A binder for this HTH marR-type domain-containing protein faces a mixed chemical problem: it must cover a largely helical surface where aromatic and aliphatic side chains lie beside charged ones. All structures and outcomes below are computational predictions, assessed where the two proteins meet, rather than measurements.

Target: METEKERLIREIHQLGKEISHSMERYACGAWIDLDLTIGQLKSLMLIDFEGGICVKDLASALKMAPSNATNLVDSLVKAGLVSREENPGDRRMMLLKTTPQGKNLTTNLRESAMRQMSELLTQFSLDGLRALADGLNTFLKLVKAQEIRSDKIPPSQSQTIKLTAPQEEKQQ

Starting design, a three-helix minibinder of 65 residues: MTEEEKFLTRAVLFVLDIIEDIRNGKFTKEQQDFHLLAILVMASGSGDAELMKSLYEQYQKVRNR

The predicted pose of the binder on its target:
Amino acid sequence: METEKERLIREIHQLGKEISHSMERYACGAWIDLDLTIGQLKSLMLIDFEGGICVKDLASALKMAPSNATNLVDSLVKAGLVSREENPGDRRMMLLKTTPQGKNLTTNLRESAMRQMSELLTQFSLDGLRALADGLNTFLKLVKAQEIRSDKIPPSQSQTIKLTAPQEEKQQ
Amino acid sequence: MTEEEKFLTRAVLFVLDIIEDIRNGKFTKEQQDFHLLAILVMASGSGDAELMKSLYEQYQKVRNR
Repeated sequence: METEKERLIREIHQLGKEISHSMERYACGAWIDLDLTIGQLKSLMLIDFEGGICVKDLASALKMAPSNATNLVDSLVKAGLVSREENPGDRRMMLLKTTPQGKNLTTNLRESAMRQMSELLTQFSLDGLRALADGLNTFLKLVKAQEIRSDKIPPSQSQTIKLTAPQEEKQQ
Repeated sequence: MTEEEKFLTRAVLFVLDIIEDIRNGKFTKEQQDFHLLAILVMASGSGDAELMKSLYEQYQKVRNR
């Protein structure tokens, strides 16, 4: 019977929950000054990522009503972060694109995410960093090994750890 | 967009979805497991855009159930 291993697994899950909640509070503080809602931030990131997307497809990607997506886009256009451009192939389909200001914002969000993780890591002791790196290397090796075995689906390391939801996965 | 930019974009979207789900009281144990994996991938420094894409897509399926 693996009582210690079972205890550690439960502890790791609890720590993951606590870390998630701590990141919610931490990220919220960093992004409050942008004066944008989470929906507006997601919309901006997706518009930038796609390099051009219509409102209908944006609404679908965000799982929201078309009217809500239109309202988000209108506010982003008013803020100067997004522009509407005519699709050369279909004048009824306006494409949403980031403006230079919007592109600068999405770039800053990506850099902020990297910087926040790096800043936290610098506060670790050397022994703490070694322990974290060892655990992550082990985890990554297990995920990579499982990804190779499940090569017929898009790679996802959740398959090796028994993530609660790989059922929609296209595993063998 | 570079592979690093793709990785970071999905990481940002992942965090935003998690914040939203926590605020709405819809952050199930299953969702927490995917977030833990995403944190580990981000902390690894691997920059593996395909892995992050796969994790993000699975999280979308779980959060939209």

Substitutions are always in the binder. Each mutant is made from and compared with the running best, initially the starting design.

## Mutant 1

Ile19 in helix 1 touches target Glu24 and Ile38, while Leu37 in helix 2 meets target Phe139 and Leu163. What do Ile19→Met and Leu37→Asn do?

Result: The pair is predicted to be severely damaging, and no reliable pose emerges. Polar asparagine may suit those hydrophobic partners poorly, but its effect is not isolated.

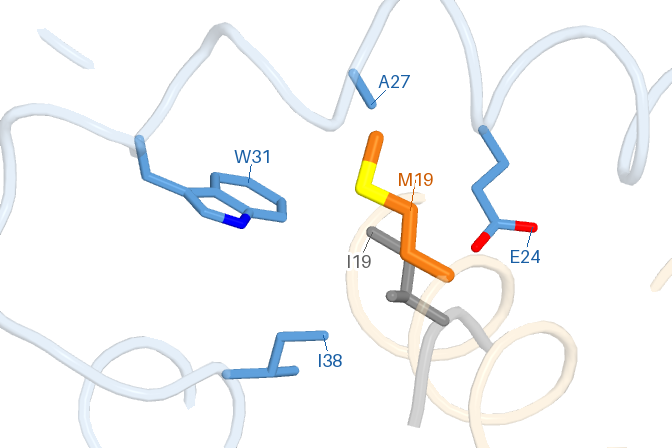
Ile19→Met is shown with target Glu24, Ala27, Trp31 and Ile38 (old side chain gray, new orange, target residues blue). Throughout, dashed lines are the polar contacts of just the one model drawn; only those that persist from model to model count as bonds in the text.

## Mutant 2

Leu16 in helix 1 rests against target Trp31, Leu41 and Lys42. How does Leu16→Phe fare?

Result: It is predicted to be tolerated, but is not kept. The ring retains those partners and adds target Ile38, while the pose shifts and binder Val15 loses target Trp31. Gain and loss may cancel.

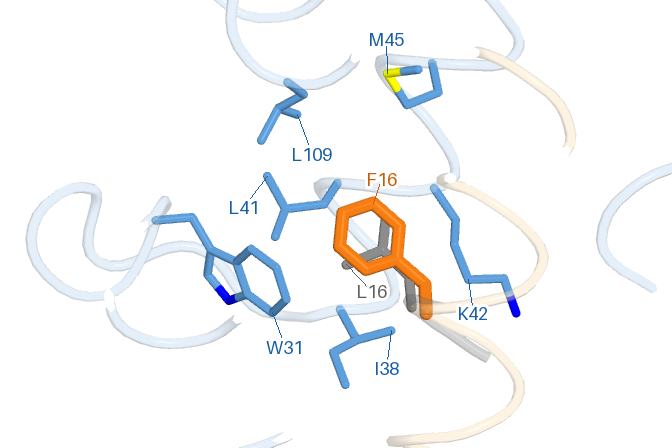
Leu16→Phe is shown with target Trp31, Ile38, Leu41 and Lys42.

## Mutant 3

In helix 1, Val12 contacts target Trp31 and Met45, and Ile19 contacts target Glu24 and Ile38. Gln58 in helix 3 has no lasting partner. What follows from Val12→Ile, Ile19→Met and Gln58→Leu?

Result: The mutant comes out behind in the prediction and cannot be placed confidently. Sharing Met19 with mutant 1 makes that substitution a suspect, though an unproven one.

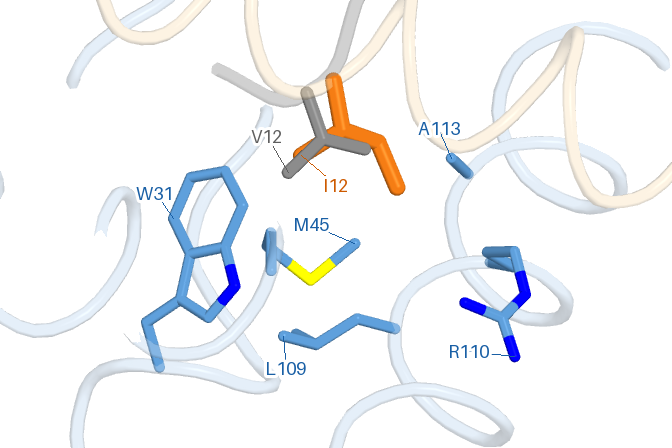
Val12→Ile is shown with target Trp31, Met45 and Leu109.

## Mutant 4

Glu5 in helix 1 grazes target Arg110; Ser54 and Lys61 in helix 3 make no consistent contact. What is the effect of Glu5→Trp, Ser54→Leu and Lys61→Trp?

Result: The predicted effect is strongly negative, with no dependable pose. The old contacts do not explain this, although bulky hydrophobic groups may be ill suited to formerly polar positions.

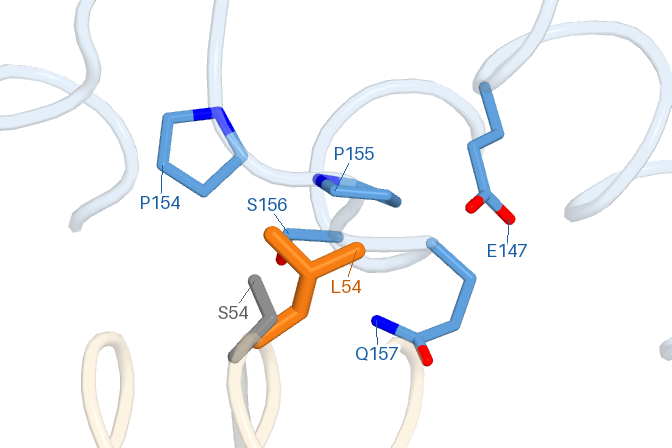
Ser54→Leu is overlaid on the earlier pose with target Glu147, Pro154 and Pro155.

## Mutant 5

Leu16 lies against target Trp31, Leu41 and Lys42, and Arg63 in helix 3 holds a like charge near that lysine. How do Leu16→Thr and Arg63→Lys compare with the running best?

Result: They are predicted to impair binding greatly, leaving the placement uncertain. Lysine preserves the charge, so the smaller, more polar threonine is the likelier cause, though neither is tested alone.

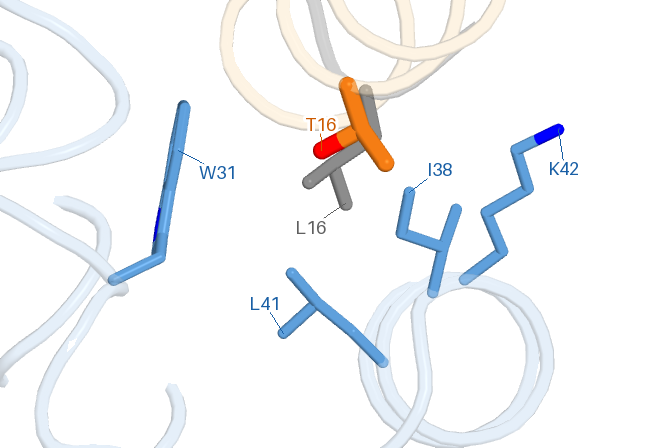
Leu16→Thr is shown with target Trp31, Ile38, Leu41 and Lys42.

## Mutant 6

Arg23 in helix 1 forms a salt bridge with target Glu24 and touches target Ile38; binder Lys61 has no regular partner. What happens with Arg23→Lys and Lys61→Glu?

Result: The prediction is essentially unchanged, and neither is kept. Lys23 only brushes target Glu24, but a shifted pose brings binder Val12 against target Leu109, perhaps compensating.

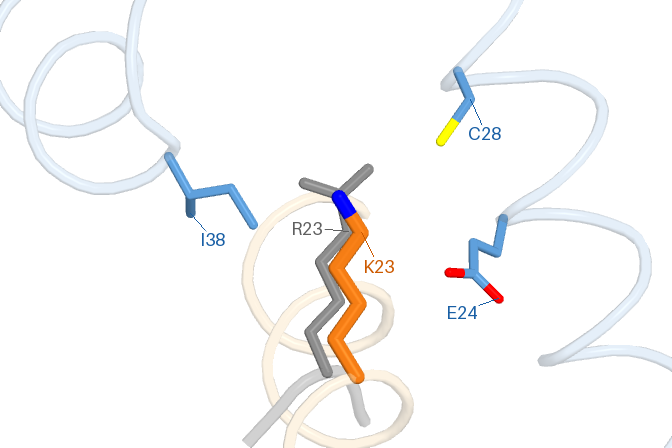
Arg23→Lys is shown with target Glu24, Cys28 and Ile38.

## Mutant 7

Asp17 and Glu20 in helix 1 both form salt bridges with target Lys42, and Glu20 also touches target Ile38. What do Asp17→Val and Glu20→Ser do?

Result: The modelled interface deteriorates sharply, and no trustworthy pose remains. Removing both carboxylates probably deprives the lysine of its countercharge.

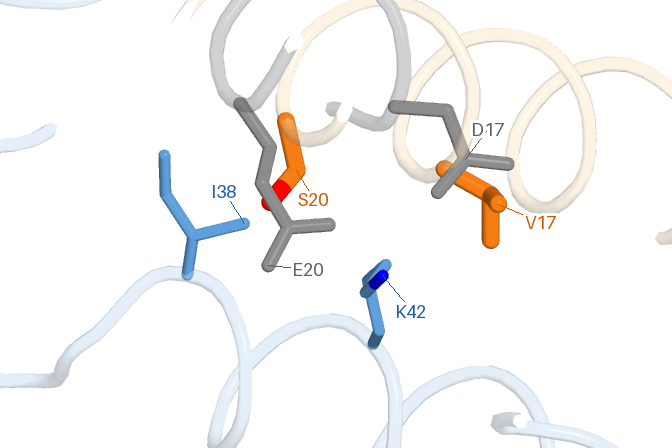
Asp17→Val and Glu20→Ser are overlaid on the earlier pose with target Ile38 and Lys42.

## Mutant 8

Val15 in helix 1 meets target Met23 and Trp31, and Asn64 in helix 3 meets target Lys63. How do Val15→Glu and Asn64→Phe fare?

Result: The pair is predicted to be advantageous and enters the running best. Glu15 lies against target Ala27 and Trp31, and Phe64 against target Lys63. As the pose shifts, binder Lys29 and Met42 reach target His13 and Met117, respectively. The benefit may come from this reseating or from the ring covering the lysine's hydrocarbon stem.

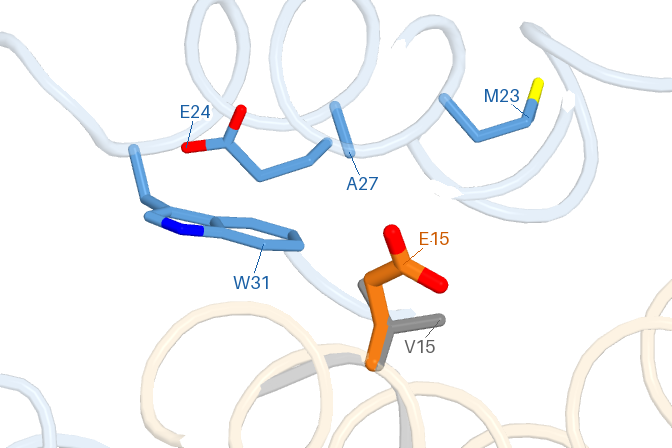
Val15→Glu is shown with target Met23, Ala27 and Trp31.

## Mutant 9

Glu5, early in helix 1, makes only glancing contact with target Arg110. What does Glu5→Pro do?

Result: It is predicted to be highly damaging, with no convincing pose. Proline lacks a backbone amide hydrogen and may distort the helix that carries much of the interface.

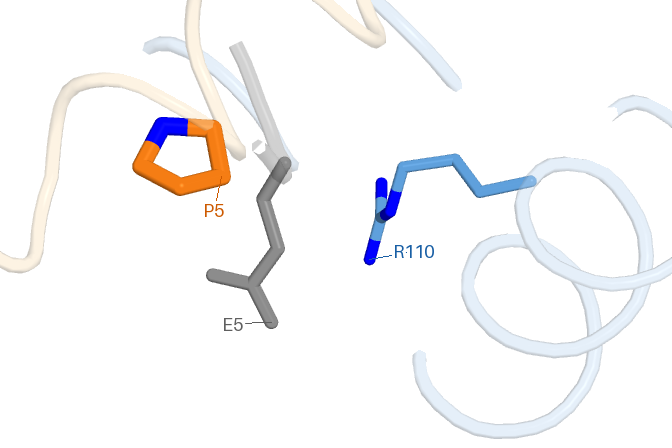
Glu5→Pro is overlaid on the earlier pose with target Arg110.

## Mutant 10

In helix 1, Arg10 touches target Phe49, and Val12 now touches target Met45 and Leu109. Gln32 in helix 2 meets target Lys17. What follows from Arg10→Tyr, Val12→Ile and Gln32→Asn?

Result: Together they are predicted to improve binding, and all are carried forward. Each keeps its partners, with Ile12 adding target Trp31, Arg110 and Ala113, and Asn32 adding a hydrogen bond to target Ser20. Binder Leu13 loses target Met45. Fuller packing and the new bond plausibly help, but the credit cannot be divided.

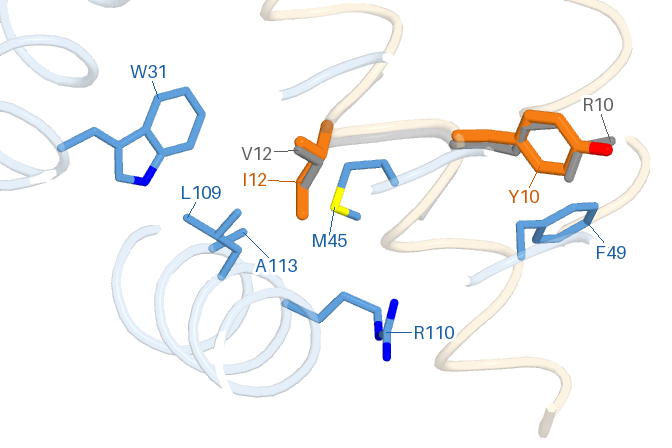
Val12→Ile and Arg10→Tyr are shown with target Trp31, Met45, Phe49, Leu109, Arg110 and Ala113.

## Mutant 11

Thr9 in helix 1 touches target Met45 and Phe49 and hydrogen-bonds to target Arg110. Phe34 in helix 2 has no persistent contact. What is the effect of Thr9→Ser and Phe34→Val?

Result: The predicted effect is neutral, and the running best stands. Ser9 keeps the hydrogen bond and target Phe49, while binder Leu13 takes over target Met45, possibly offsetting the missing methyl group.

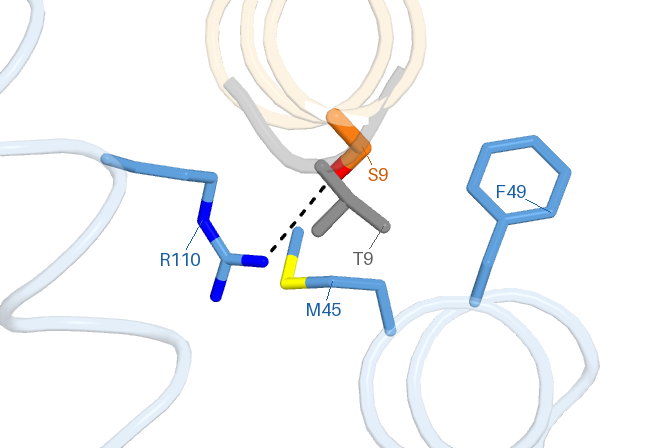
Thr9→Ser is shown with target Met45, Phe49 and Arg110.

## Mutant 12

Gly47, in a binder loop, has no stable contact with the target. How does Gly47→Phe fare?

Result: The modelled interface improves, and Phe47 is retained. Its ring settles against target Met114 and Met117, probably a good match because flexible methionines pack well around aromatics. Elsewhere, binder Leu8 gains target Ala113, and binder Ile39 loses target Met23.

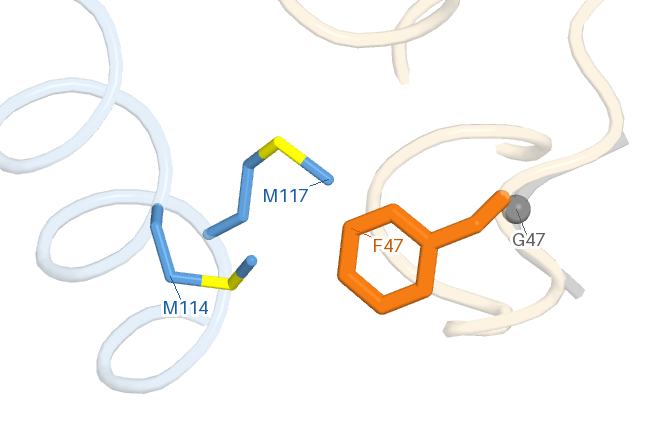
Gly47→Phe is shown with target Met114 and Met117.

## Mutant 13

Ile22 in helix 1 rests on target Ser20 and His21. What does Ile22→Arg do?

Result: It comes out level in the prediction and is not adopted. Arg22 still touches target His21, adding a hydrogen bond to target Ser20 and a salt bridge to target Glu24. In the shifted pose, binder Ile39 regains target Met23, but binder Phe27 leaves target Ser20. That loss and the cost of desolvating charges may cancel the gains.

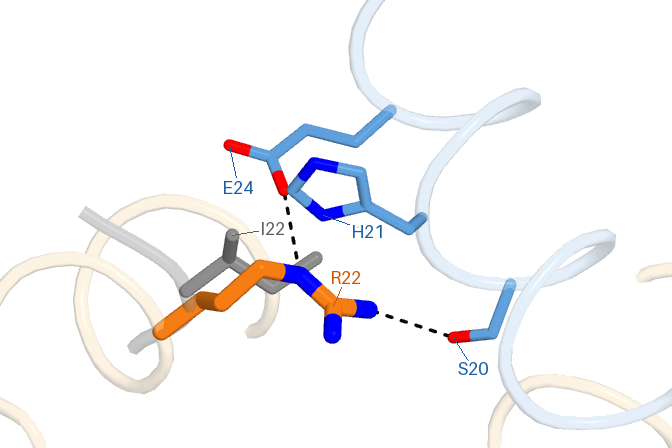
Ile22→Arg is shown with target Ser20, His21 and Glu24.

## Mutant 14

Ile22 still touches target Ser20 and His21, while Val62 in helix 3 lacks a regular partner. What if Ile22→Arg accompanies Val62→Glu?

Result: The pair is predicted to be tolerated, without displacing the running best. Arg22 makes the same polar bonds, and binder Phe27 again loses target Ser20. Glu62 finds no partner and apparently adds little.

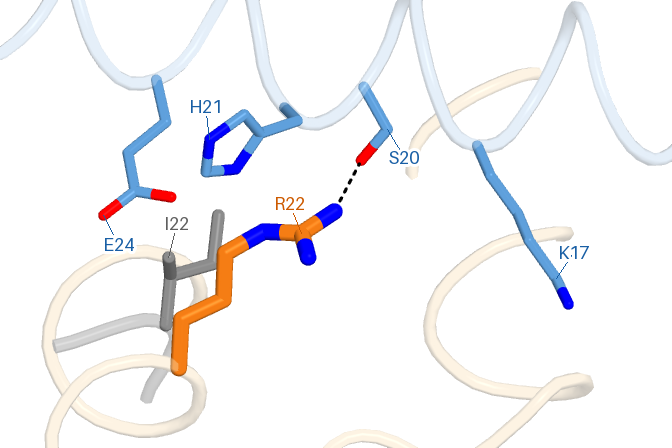
Ile22→Arg is shown with target Lys17, Ser20, His21 and Glu24.

## Mutant 15

Neither Phe34 in helix 2 nor Val62 in helix 3 consistently touches the target. What happens with Phe34→Leu and Val62→Glu?

Result: The mutant comes out ahead in the prediction, and both are kept. Neither new residue engages the target, and binder Glu20 loses target Ile38, so contacts do not explain the gain. Since Glu62 changes little in mutant 14, an indirect effect of Leu34 is plausible but unconfirmed.

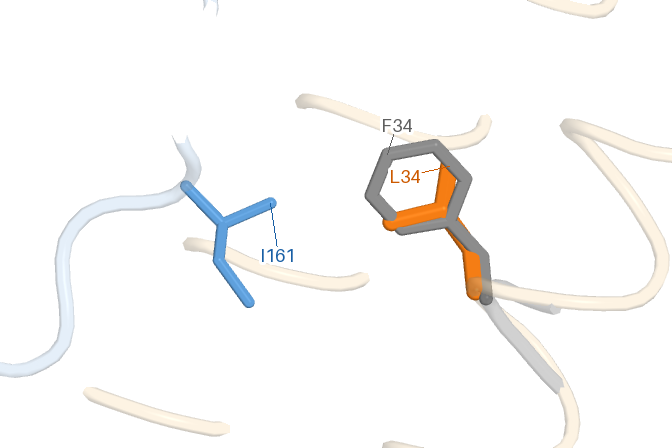
Phe34→Leu is shown with target Ile161.

## Mutant 16

In helix 2, Leu34 has no lasting contact and Ala43 sits against target Leu121. How do Leu34→Asn and Ala43→Lys fare?

Result: They fall far behind in the prediction. Lys43 merely grazes target Gln116, and Asn34 has no partner. The pose shifts and, despite new contacts elsewhere, binder Phe7 and Leu8 lose target Met117, with Leu8 also leaving target Ala113. A long, charged side chain may fit poorly where alanine sat, and asparagine may weaken the helix.

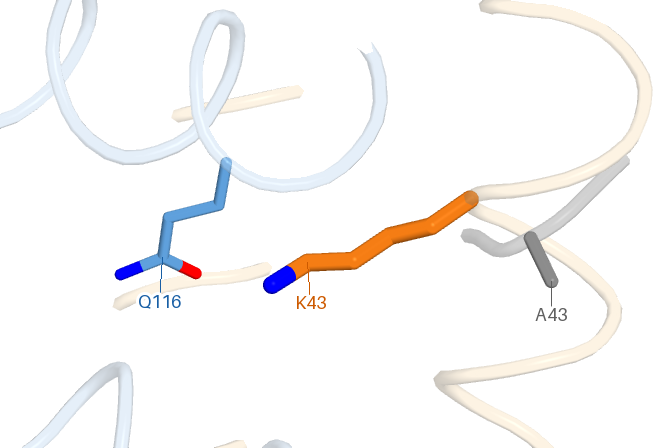
Ala43→Lys is shown with target Gln116, the old binder overlaid on the new pose.

## Mutant 17

Ile22 now touches target His21 and Glu24; Gln31 in helix 2 makes no sustained contact. What do Ile22→Arg and Gln31→Leu do?

Result: They are predicted to impair binding and are dropped. Arg22 again bonds to target Ser20 and Glu24. Binder Glu20 regains target Ile38, but binder Leu8 and Phe27 lose target Met117 and Ser20, respectively. Arginine's earlier neutrality suggests that Leu31 or the changed background is responsible.

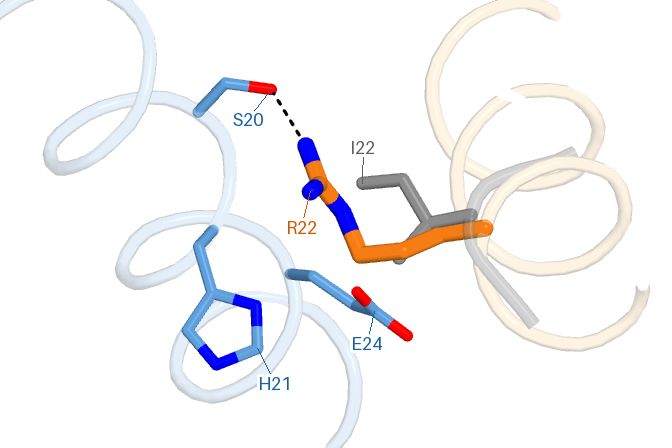
Ile22→Arg is shown beside target Ser20, His21 and Glu24.

## What the target wants

The overall best is mutant 15, which has a confidently modelled interface and comes out far ahead of the start in the prediction. It carries Arg10→Tyr, Val12→Ile, Val15→Glu, Gln32→Asn, Phe34→Leu, Gly47→Phe, Val62→Glu and Asn64→Phe.

Final design: MTEEEKFLTYAILFELDIIEDIRNGKFTKEQNDLHLLAILVMASGSFDAELMKSLYEQYQKERFR

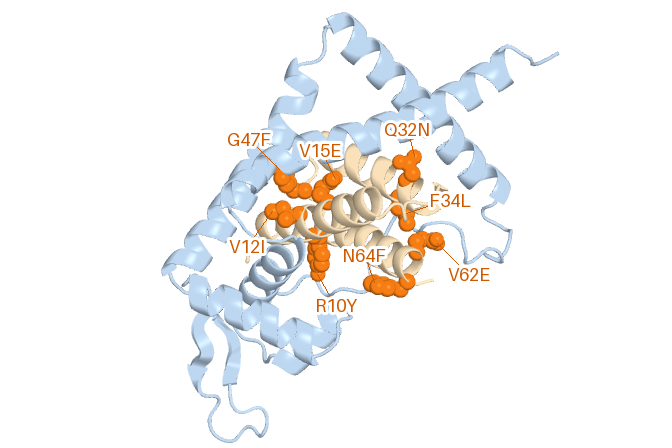
The final complex shows the target in pale blue and the binder in pale orange, with substituted side chains as orange spheres.

The predictions favor a hydrophobic face on helix 1, with Leu8, Ile12, Leu13, Leu16 and Ile19 covering the surface around target Trp31, Ile38, Met45 and Ala113. An aromatic at binder position 47, beside target Met114, is the only gain traced to a single substitution. The favored design also keeps acids at binder positions 17 and 20, with Asp17 pairing with target Lys42. It sets Arg23 against target Glu24, a hydroxyl at position 9 against target Arg110, and polar Asn32 and His35 against target Ser20.

The predictions disfavor proline at binder position 5 and removing both acids, and they give no reward for arginine at 22. Evidence from combined substitutions also cautions against a small polar residue at 16, methionine at 19, asparagine at 34 or 37, lysine at 43, and bulky hydrophobic groups placed together at 5, 54 and 61.